# Nanobody variants against hupR1

The nanobody covers a largely hydrophobic helix face and neighboring loops on hupR1, a hydrogenase transcriptional regulatory protein from Pseudomonadota. All structures and effects on binding here are computed predictions, not measurements.

Target sequence: MSLALPRVLCVDDEPNILKAMTRTLHGRFDAVTALGAHAALQALEHDGPFDAVVTDMRMPGLDGIQLLTEVAQRWPRTARLLLTGMGDTPAGIAATRAGVIFKTLAKPCPADELRDALSVAVAFAALPNSHARQIAH

Starting nanobody: EVQLVESGGGLVQPGRSLTLSCAASGFTISGSVMGWYRQAPGKQRELVAAILHNSTFYADSVKGRFTISRDNAKNSIYLQMNSLRPEDTALYYCARIIYGGGGKDIVWGQGTQVTVSS

Here is the predicted structure of the unmutated complex.
Amino acid sequence: MSLALPRVLCVDDEPNILKAMTRTLHGRFDAVTALGAHAALQALEHDGPFDAVVTDMRMPGLDGIQLLTEVAQRWPRTARLLLTGMGDTPAGIAATRAGVIFKTLAKPCPADELRDALSVAVAFAALPNSHARQIAH
Amino acid sequence: EVQLVESGGGLVQPGRSLTLSCAASGFTISGSVMGWYRQAPGKQRELVAAILHNSTFYADSVKGRFTISRDNAKNSIYLQMNSLRPEDTALYYCARIIYGGGGKDIVWGQGTQVTVSS
């Protein structure tokens, strides 16, 4: 017997941060890790679907906003969350207003806050009408 | 028996405010993702706002104008709707969203009508 947990892709260029996120999400989510944005895109193509992606802002190559922009175009039903230590940047605010980012979370993010934000994000992603046709409005 | 009962709808002029209420019975709202949906005539039902503890989500069309909140003592959620527009006219539903065990369940209320017209 296996209960299907919501699937979350955790993206960061630091392995210890990915480990910490896996521990934080254990028991509530099926957390898959990706070391950097390129690995994240490969996971989305090959190991999907995911209910949510949570990514660090600062990564070599593609940054978190660039990654989430690609996710928004190619996997629009996957909820997109950004972790940033810089607070609300103009780029992050603009991406949120454009619908690229569902939510920006502070780094460090309290464990309860991360779990709650993801619970709301995956519940939204799991709703058939919301998933299929948000733009039908 | 799980029930969600919405109230507070009505006819209002554009630019005015309304507060919707949803009283839950048969379960405790703490720990559940709760949300407000709306359905305009001839359109699909859409998510307006969702909440779990202090985490909230809003549809882009209502961000900055609507606020979802909860009162655990009254086992209720609310939707404060400010700066109402004619396009906000819809039947508004309270929802409990349960995710787990290989899927999701949504418990719907009966809905409360909001009509925004000059």

Numbering is sequential along each chain, with no antibody scheme. At the start, binder Leu52, His53 and Ser55 in CDR2 gather around target Asp116, while binder Phe57 lies against target Phe102, Val120 and Phe124. CDR3 reaches target Pro6, Asp51, Ala123 and Leu127. Each variant is built on and compared with the template, the best design so far.

## His53 to Asn

Mutating binder His53 to Asn leaves predicted binding essentially unchanged, so the starting design remains the template. Both side chains touch target Asp116 and hydrogen-bond to it, suggesting that an amide can stand in for the imidazole. The pose shifts, and binder Val107 meets target Ile135 without evident benefit.

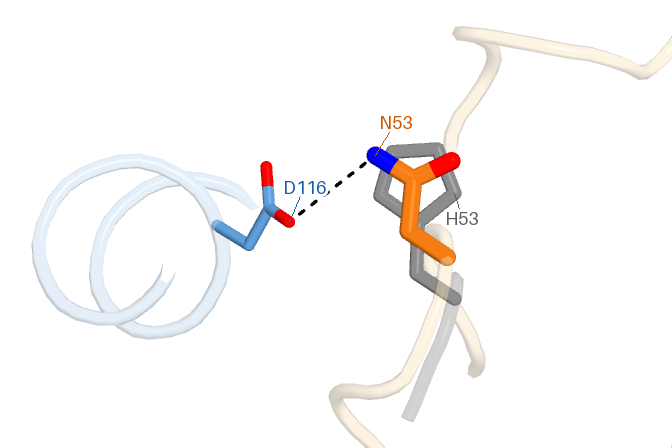
His53 to Asn beside target Asp116, with the old side chain in gray, the new one in orange and target residues in blue. In every panel, a dashed line is a polar contact in that particular model; a bond that most other predictions lack is treated as absent in the text.

## Phe57 to Trp

Binder Phe57 to Trp is computed to be neutral and is not kept. In a shifted pose, the indole retains target Phe102 and Phe124 and adds a hydrogen bond to the Phe102 backbone, but loses Val120. These changes may offset each other.

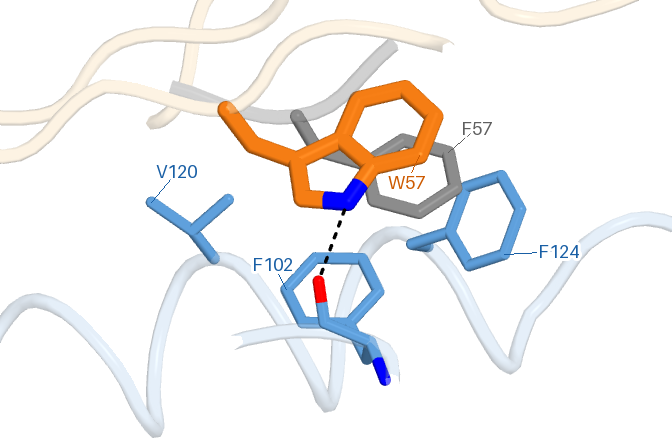
Phe57 to Trp, with target Phe102, Val120 and Phe124.

## Leu52 to His and Ser55 to Tyr

Together, binder Leu52 to His and Ser55 to Tyr make no appreciable difference to predicted binding. Both positions still touch target Asp116 as the pose adjusts, and the tyrosine also reaches target Lys103, Ala117 and Val120. A wider footprint brings no advantage here, and the template stands.

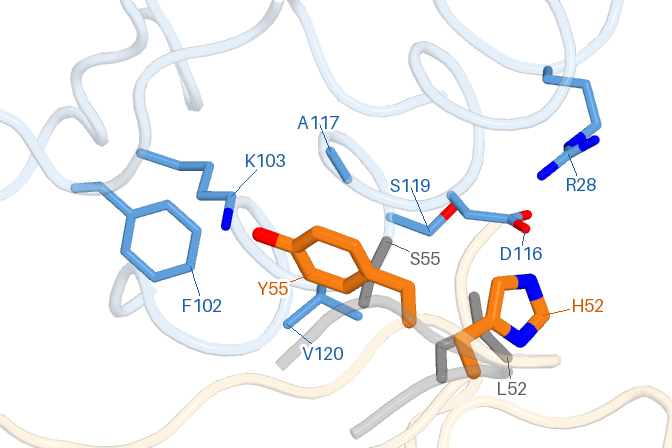
Leu52 to His and Ser55 to Tyr, with target residues including Lys103, Asp116, Ala117 and Val120.

## Ile51 to Val

The calculation is indifferent to binder Ile51 to Val, and isoleucine stays. Although the pose moves, either residue only grazes target Val120, so the missing carbon probably contributes little to the interface.

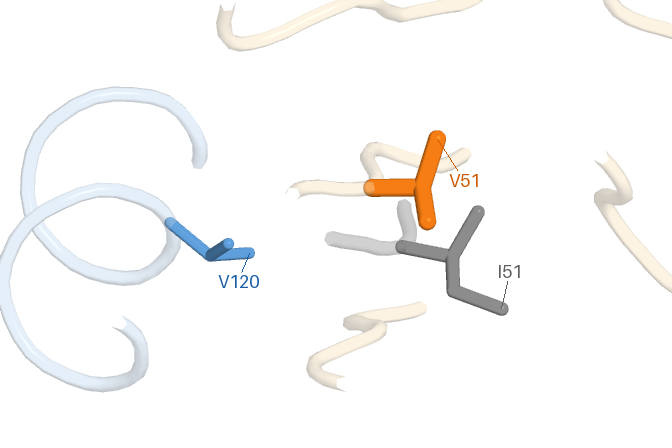
Ile51 to Val near target Val120.

## Gly100 to Tyr

Binder Gly100 to Tyr gives a large predicted gain and becomes the template. This CDR3 glycine has no consistent partner, whereas tyrosine rests against target Leu3 and Asn129, bridging loops from opposite ends of the chain.

The pose also changes. Binder Tyr99 gains a hydrogen bond to target Ser119 and contact with Ala123, and the backbone of binder Gly101 bonds to that of target Ala4. The ring plausibly adds buried surface, while replacing a flexible glycine may help settle the loop.

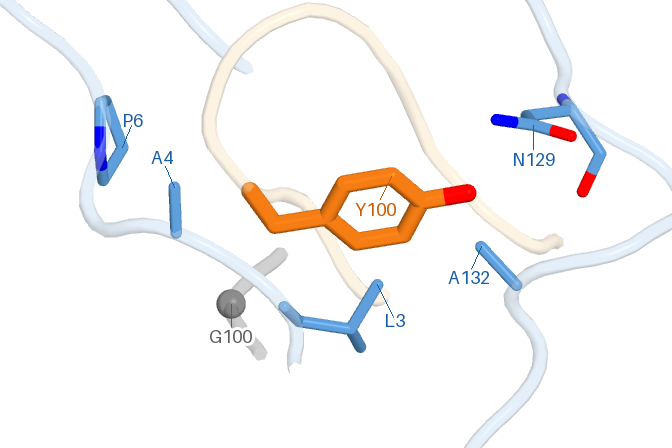
Gly100 to Tyr, with the old binder laid onto the new pose beside target Leu3, Ala4, Pro6 and Asn129.

## Lys104 to Gln

With binder Lys104 to Gln, predicted binding is reduced, and lysine is retained. In the template, this CDR3 residue hydrogen-bonds to the backbone of target Ala123, Phe124 and Ala126, lies along Ala126, Leu127 and Pro128, and makes main-chain bonds with Leu127 and Asn129. An ammonium group suits the exposed carbonyls at a helix end. In the shifted pose, glutamine trades this whole network for contact with target His131, apparently a poor exchange.

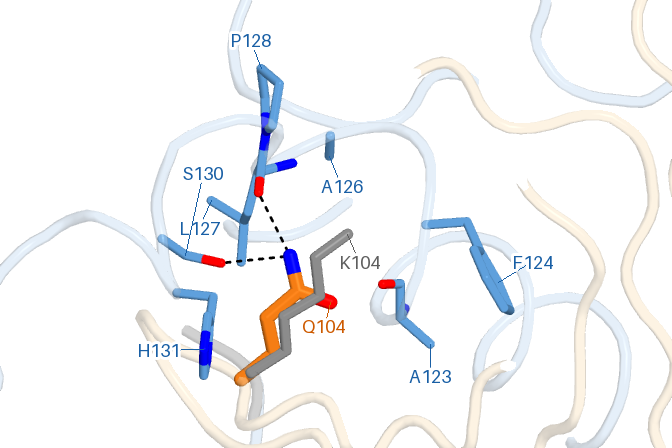
Lys104 to Gln, with target Ala123, Phe124, Ala126, Leu127, Pro128 and His131.

## Ser55 to Lys

Binder Ser55 to Lys is strongly disfavored by the calculation and is dropped. Serine sits against target Asp116, where a positive charge might seem attractive, but the variant has no reliable predicted placement from which to read contacts. Size alone is an unlikely cause, since tyrosine is tolerated here in an earlier double mutant. Repulsion from nearby target Lys103 is one possibility.

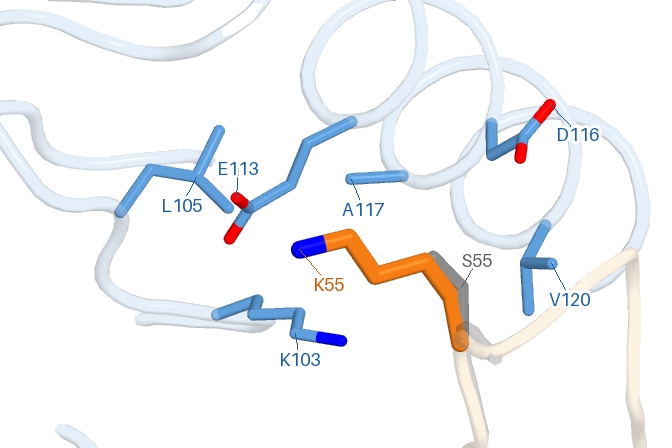
Ser55 to Lys, with the variant laid onto the earlier pose near target Lys103, Glu113 and Asp116.

## His53 to Lys and Ile97 to Leu

Combining binder His53 to Lys with Ile97 to Leu produces a large predicted loss, and neither is carried forward. In the template, the histidine hydrogen-bonds to target Asp116 and the isoleucine touches target Ala123. A long, flexible lysine or a differently branched leucine could upset those fits, but the modelled complex is too uncertain to interpret, and neither mutation can be singled out.

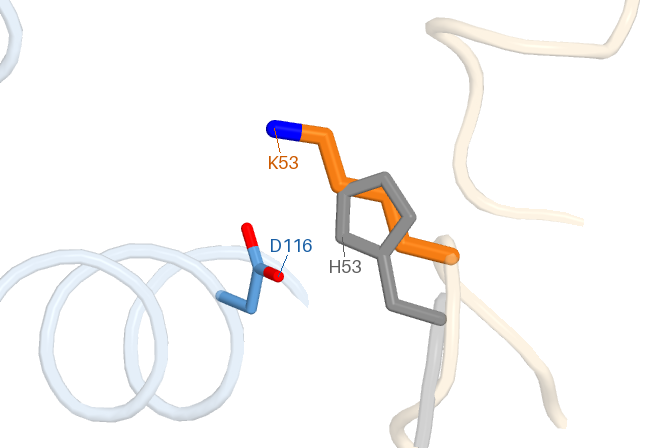
His53 to Lys, with target Asp116.

## Phe57 to Tyr and Tyr100 to His

Predicted binding falls sharply with binder Phe57 to Tyr plus Tyr100 to His, so the template is kept. Binder residue 57 holds target Phe102 but loses Phe124, while residue 100 holds target Leu3 but loses Asn129. Hydrogen bonds from binder Tyr99, Gly102 and Lys104 to target Ser119, Asp51 and Phe124, respectively, also disappear. The interface thins at both CDRs, though each mutation's share is unknown.

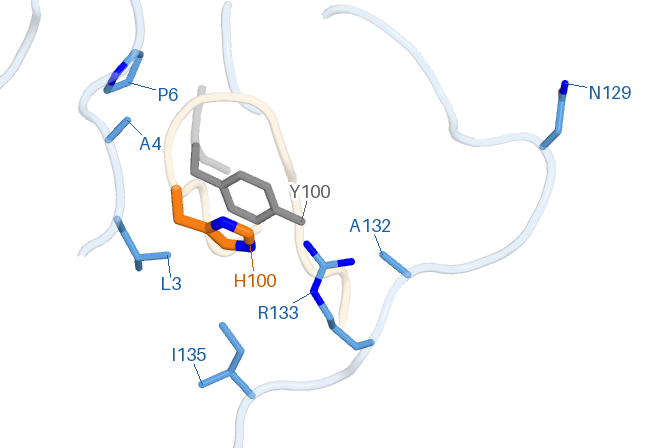
Tyr100 to His, with target residues including Leu3, Ala4, Pro6 and Asn129.

## Gly101 to Tyr

Binder Gly101 to Tyr is computed to be highly unfavorable and is set aside. The tyrosine preserves the backbone bond to target Ala4, adds packing against Ala4, Arg7 and Pro49, and hydrogen-bonds to the Pro49 backbone. Elsewhere, however, binder Val33 loses target Ala123, and binder Lys104 loses its bonds to target Phe124 and Asn129. Accommodating the ring may disturb the seating of the wider interface.

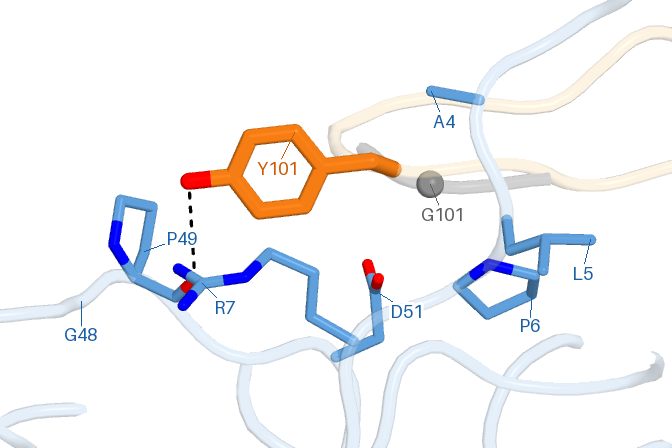
Gly101 to Tyr, with target Ala4, Arg7, Pro49 and their neighbors.

## Tyr99 to Leu

Changing binder Tyr99 to Leu improves predicted binding, and this variant becomes the template. Leucine gives up target Pro6 and the hydrogen bond to Ser119 but stays against Ser119, Val122 and Ala123. A compact aliphatic group seems to suit this mostly nonpolar stretch of helix.

Other contacts redistribute. Binder Leu47, Ala50 and Phe57 gain target Ala123, Phe124 and Val120, respectively. Binder Val33 loses target Ser119 and Ala123, and binder Lys104 loses its bond to target Phe124, so those contacts appear dispensable.

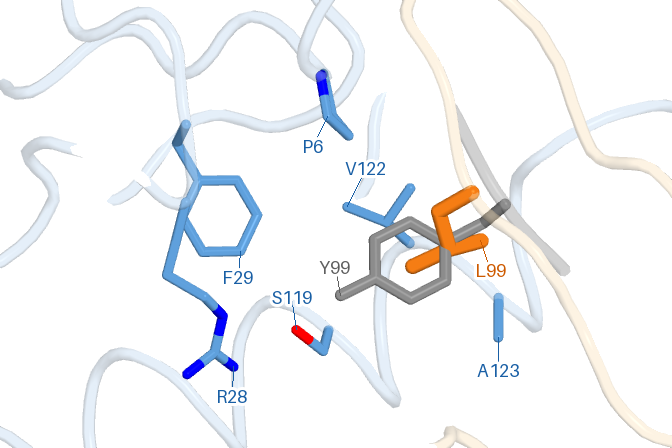
Tyr99 to Leu, with target Pro6, Ser119, Val122 and Ala123.

## Phe57 to Gly and Gly101 to Ser

The pairing of binder Phe57 to Gly and Gly101 to Ser is favored by the calculation, and both enter the template. Without its ring, residue 57 only brushes target Phe102, Val120 and Phe124. Serine keeps the backbone bond to target Ala4 and adds packing there with much less bulk than tyrosine. That may help, but the mutations are not separated, and the contacts do not explain why the ring can be spared.

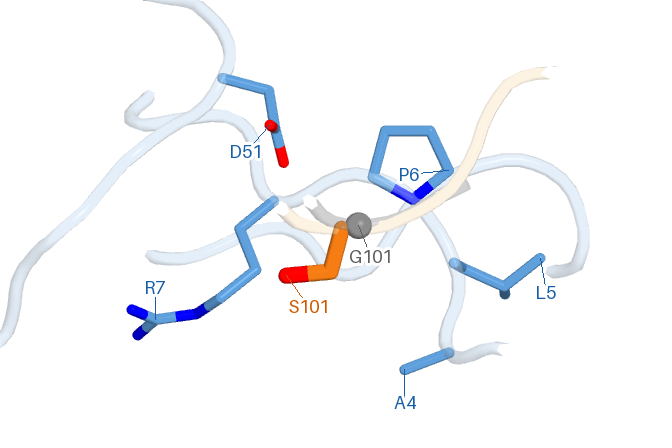
Gly101 to Ser, with target Ala4, Leu5, Pro6, Arg7 and Asp51.

## Ile51 to Glu and Leu99 to His

Binder Ile51 to Glu with Leu99 to His greatly reduces predicted binding, and the pair is discarded. Glutamate remains marginal to target Val120. Histidine touches target Pro6 and Val122 and bonds to the Val122 backbone, but leaves Ser119 and Ala123.

Binder Gly102 loses its bond to target Asp51, and binder Lys104 those to target Ala126 and Leu127, despite new contacts from binder Val33 and Ile106. The polar ring may displace CDR3, or the charge at a normally inward-facing position may strain the nanobody's fold.

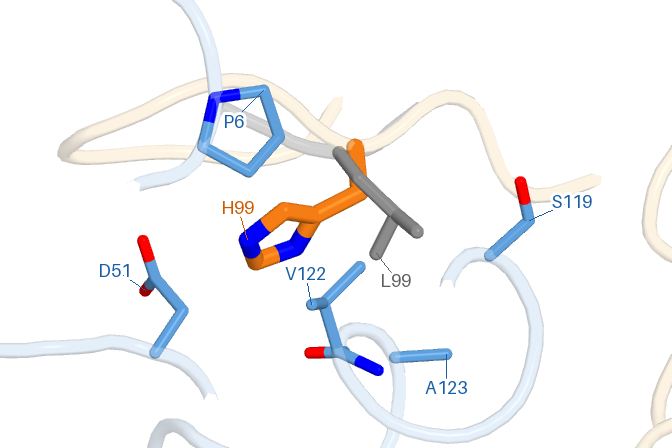
Leu99 to His, with target Pro6, Asp51, Ser119, Val122 and Ala123.

## Gly57 to Leu

Binder Gly57 to Leu brings neither a predicted gain nor a loss, so glycine stays. Leucine covers target Phe102, Val120, Ala121 and Phe124, and binder Ala50 picks up target Val120. The hydrophobic chemistry matches, yet refilling this space seems to add little.

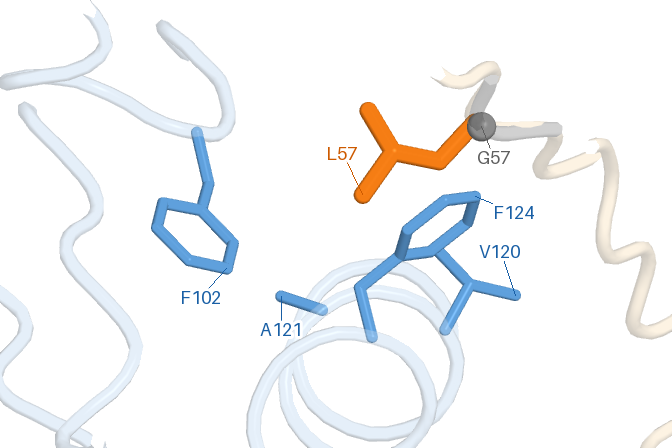
Gly57 to Leu, with target Phe102, Val120, Ala121 and Phe124.

## Asp105 to Asn

Predicted binding holds about level with binder Asp105 to Asn, which is not adopted. Both residues skim target Leu3 and Asn129, and asparagine also grazes Ala132, while binder Ile106 loses target Pro128. The charge at this peripheral CDR3 position appears unimportant.

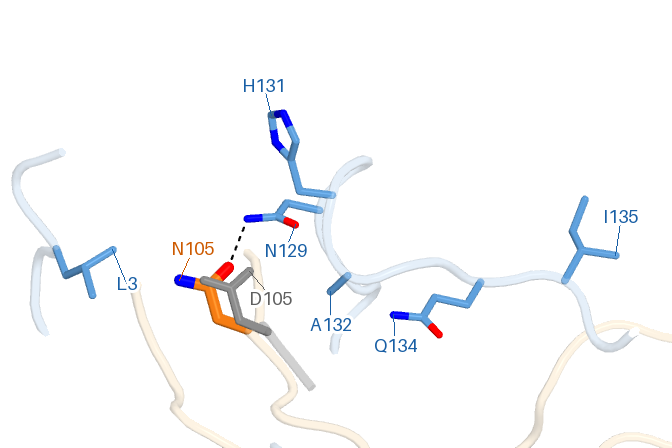
Asp105 to Asn, with target residues including Leu3, Asn129 and Ala132.

## Lys104 to Val

Binder Lys104 to Val is computed to be roughly neutral, leaving the template as it is. Valine touches only target Ala126, giving up lysine's hydrogen bonds and its contacts with Leu127 and Pro128. That network therefore seems nonessential in this template. The contacts do not explain why valine is tolerated when glutamine, on an earlier template, is not.

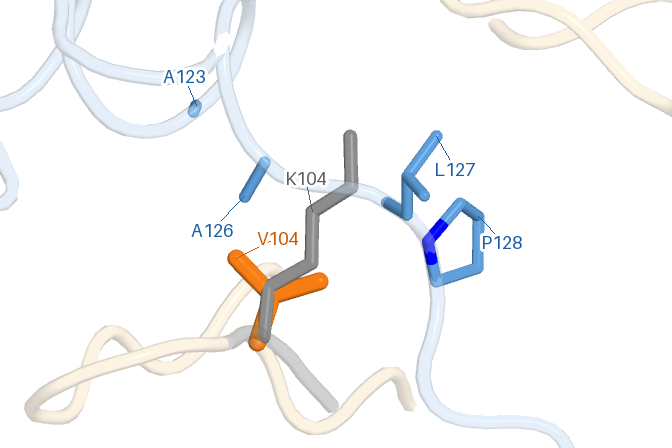
Lys104 to Val, with target Ala123, Ala126, Leu127 and Pro128.

## The resulting design

The best design carries binder Phe57 to Gly, Tyr99 to Leu, Gly100 to Tyr and Gly101 to Ser. Its predicted binding is greatly improved over the start, and its interface is modelled with confidence.

Final nanobody: EVQLVESGGGLVQPGRSLTLSCAASGFTISGSVMGWYRQAPGKQRELVAAILHNSTGYADSVKGRFTISRDNAKNSIYLQMNSLRPEDTALYYCARIILYSGGKDIVWGQGTQVTVSS

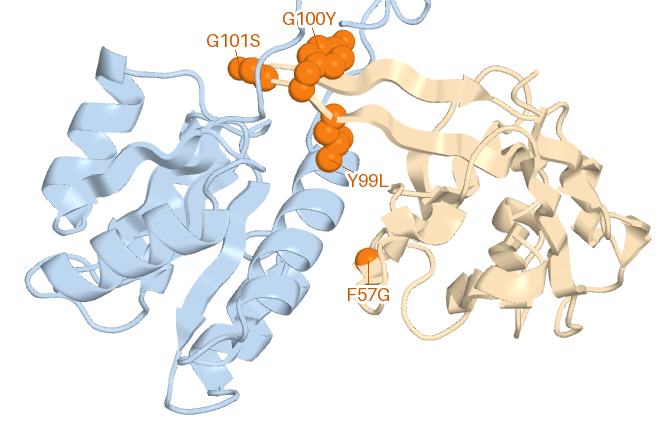
The final complex, with the target in pale blue, the binder in pale orange and side chains that differ from the start as orange spheres.

## What hupR1 wants from a binder

The predictions favor a CDR3 that joins the target's helix to its flanking loops. The clearest preference is for tyrosine at binder position 100, spanning target Leu3 and Asn129. Beside it, they favor leucine at 99 against target Ser119, Val122 and Ala123, and a small residue at 101 whose backbone pairs with target Ala4.

In the favored interface, binder Leu47, Ala50 and Ile97 provide nonpolar cover for target Ala123 and Phe124, and binder position 53 offers target Asp116 a hydrogen bond, from either histidine or asparagine. Binder position 57 needs no large side chain, and lysine or valine serves at 104.

The calculations advise against lysine at binder position 55, tyrosine at 101 and glutamine at 104. They also disfavor Lys53 with Leu97, Tyr57 with His100, and Glu51 with His99, each judged only as a pair. Extra contacts at one residue do not reliably improve predicted binding, so each mutation is best judged by how the whole interface responds.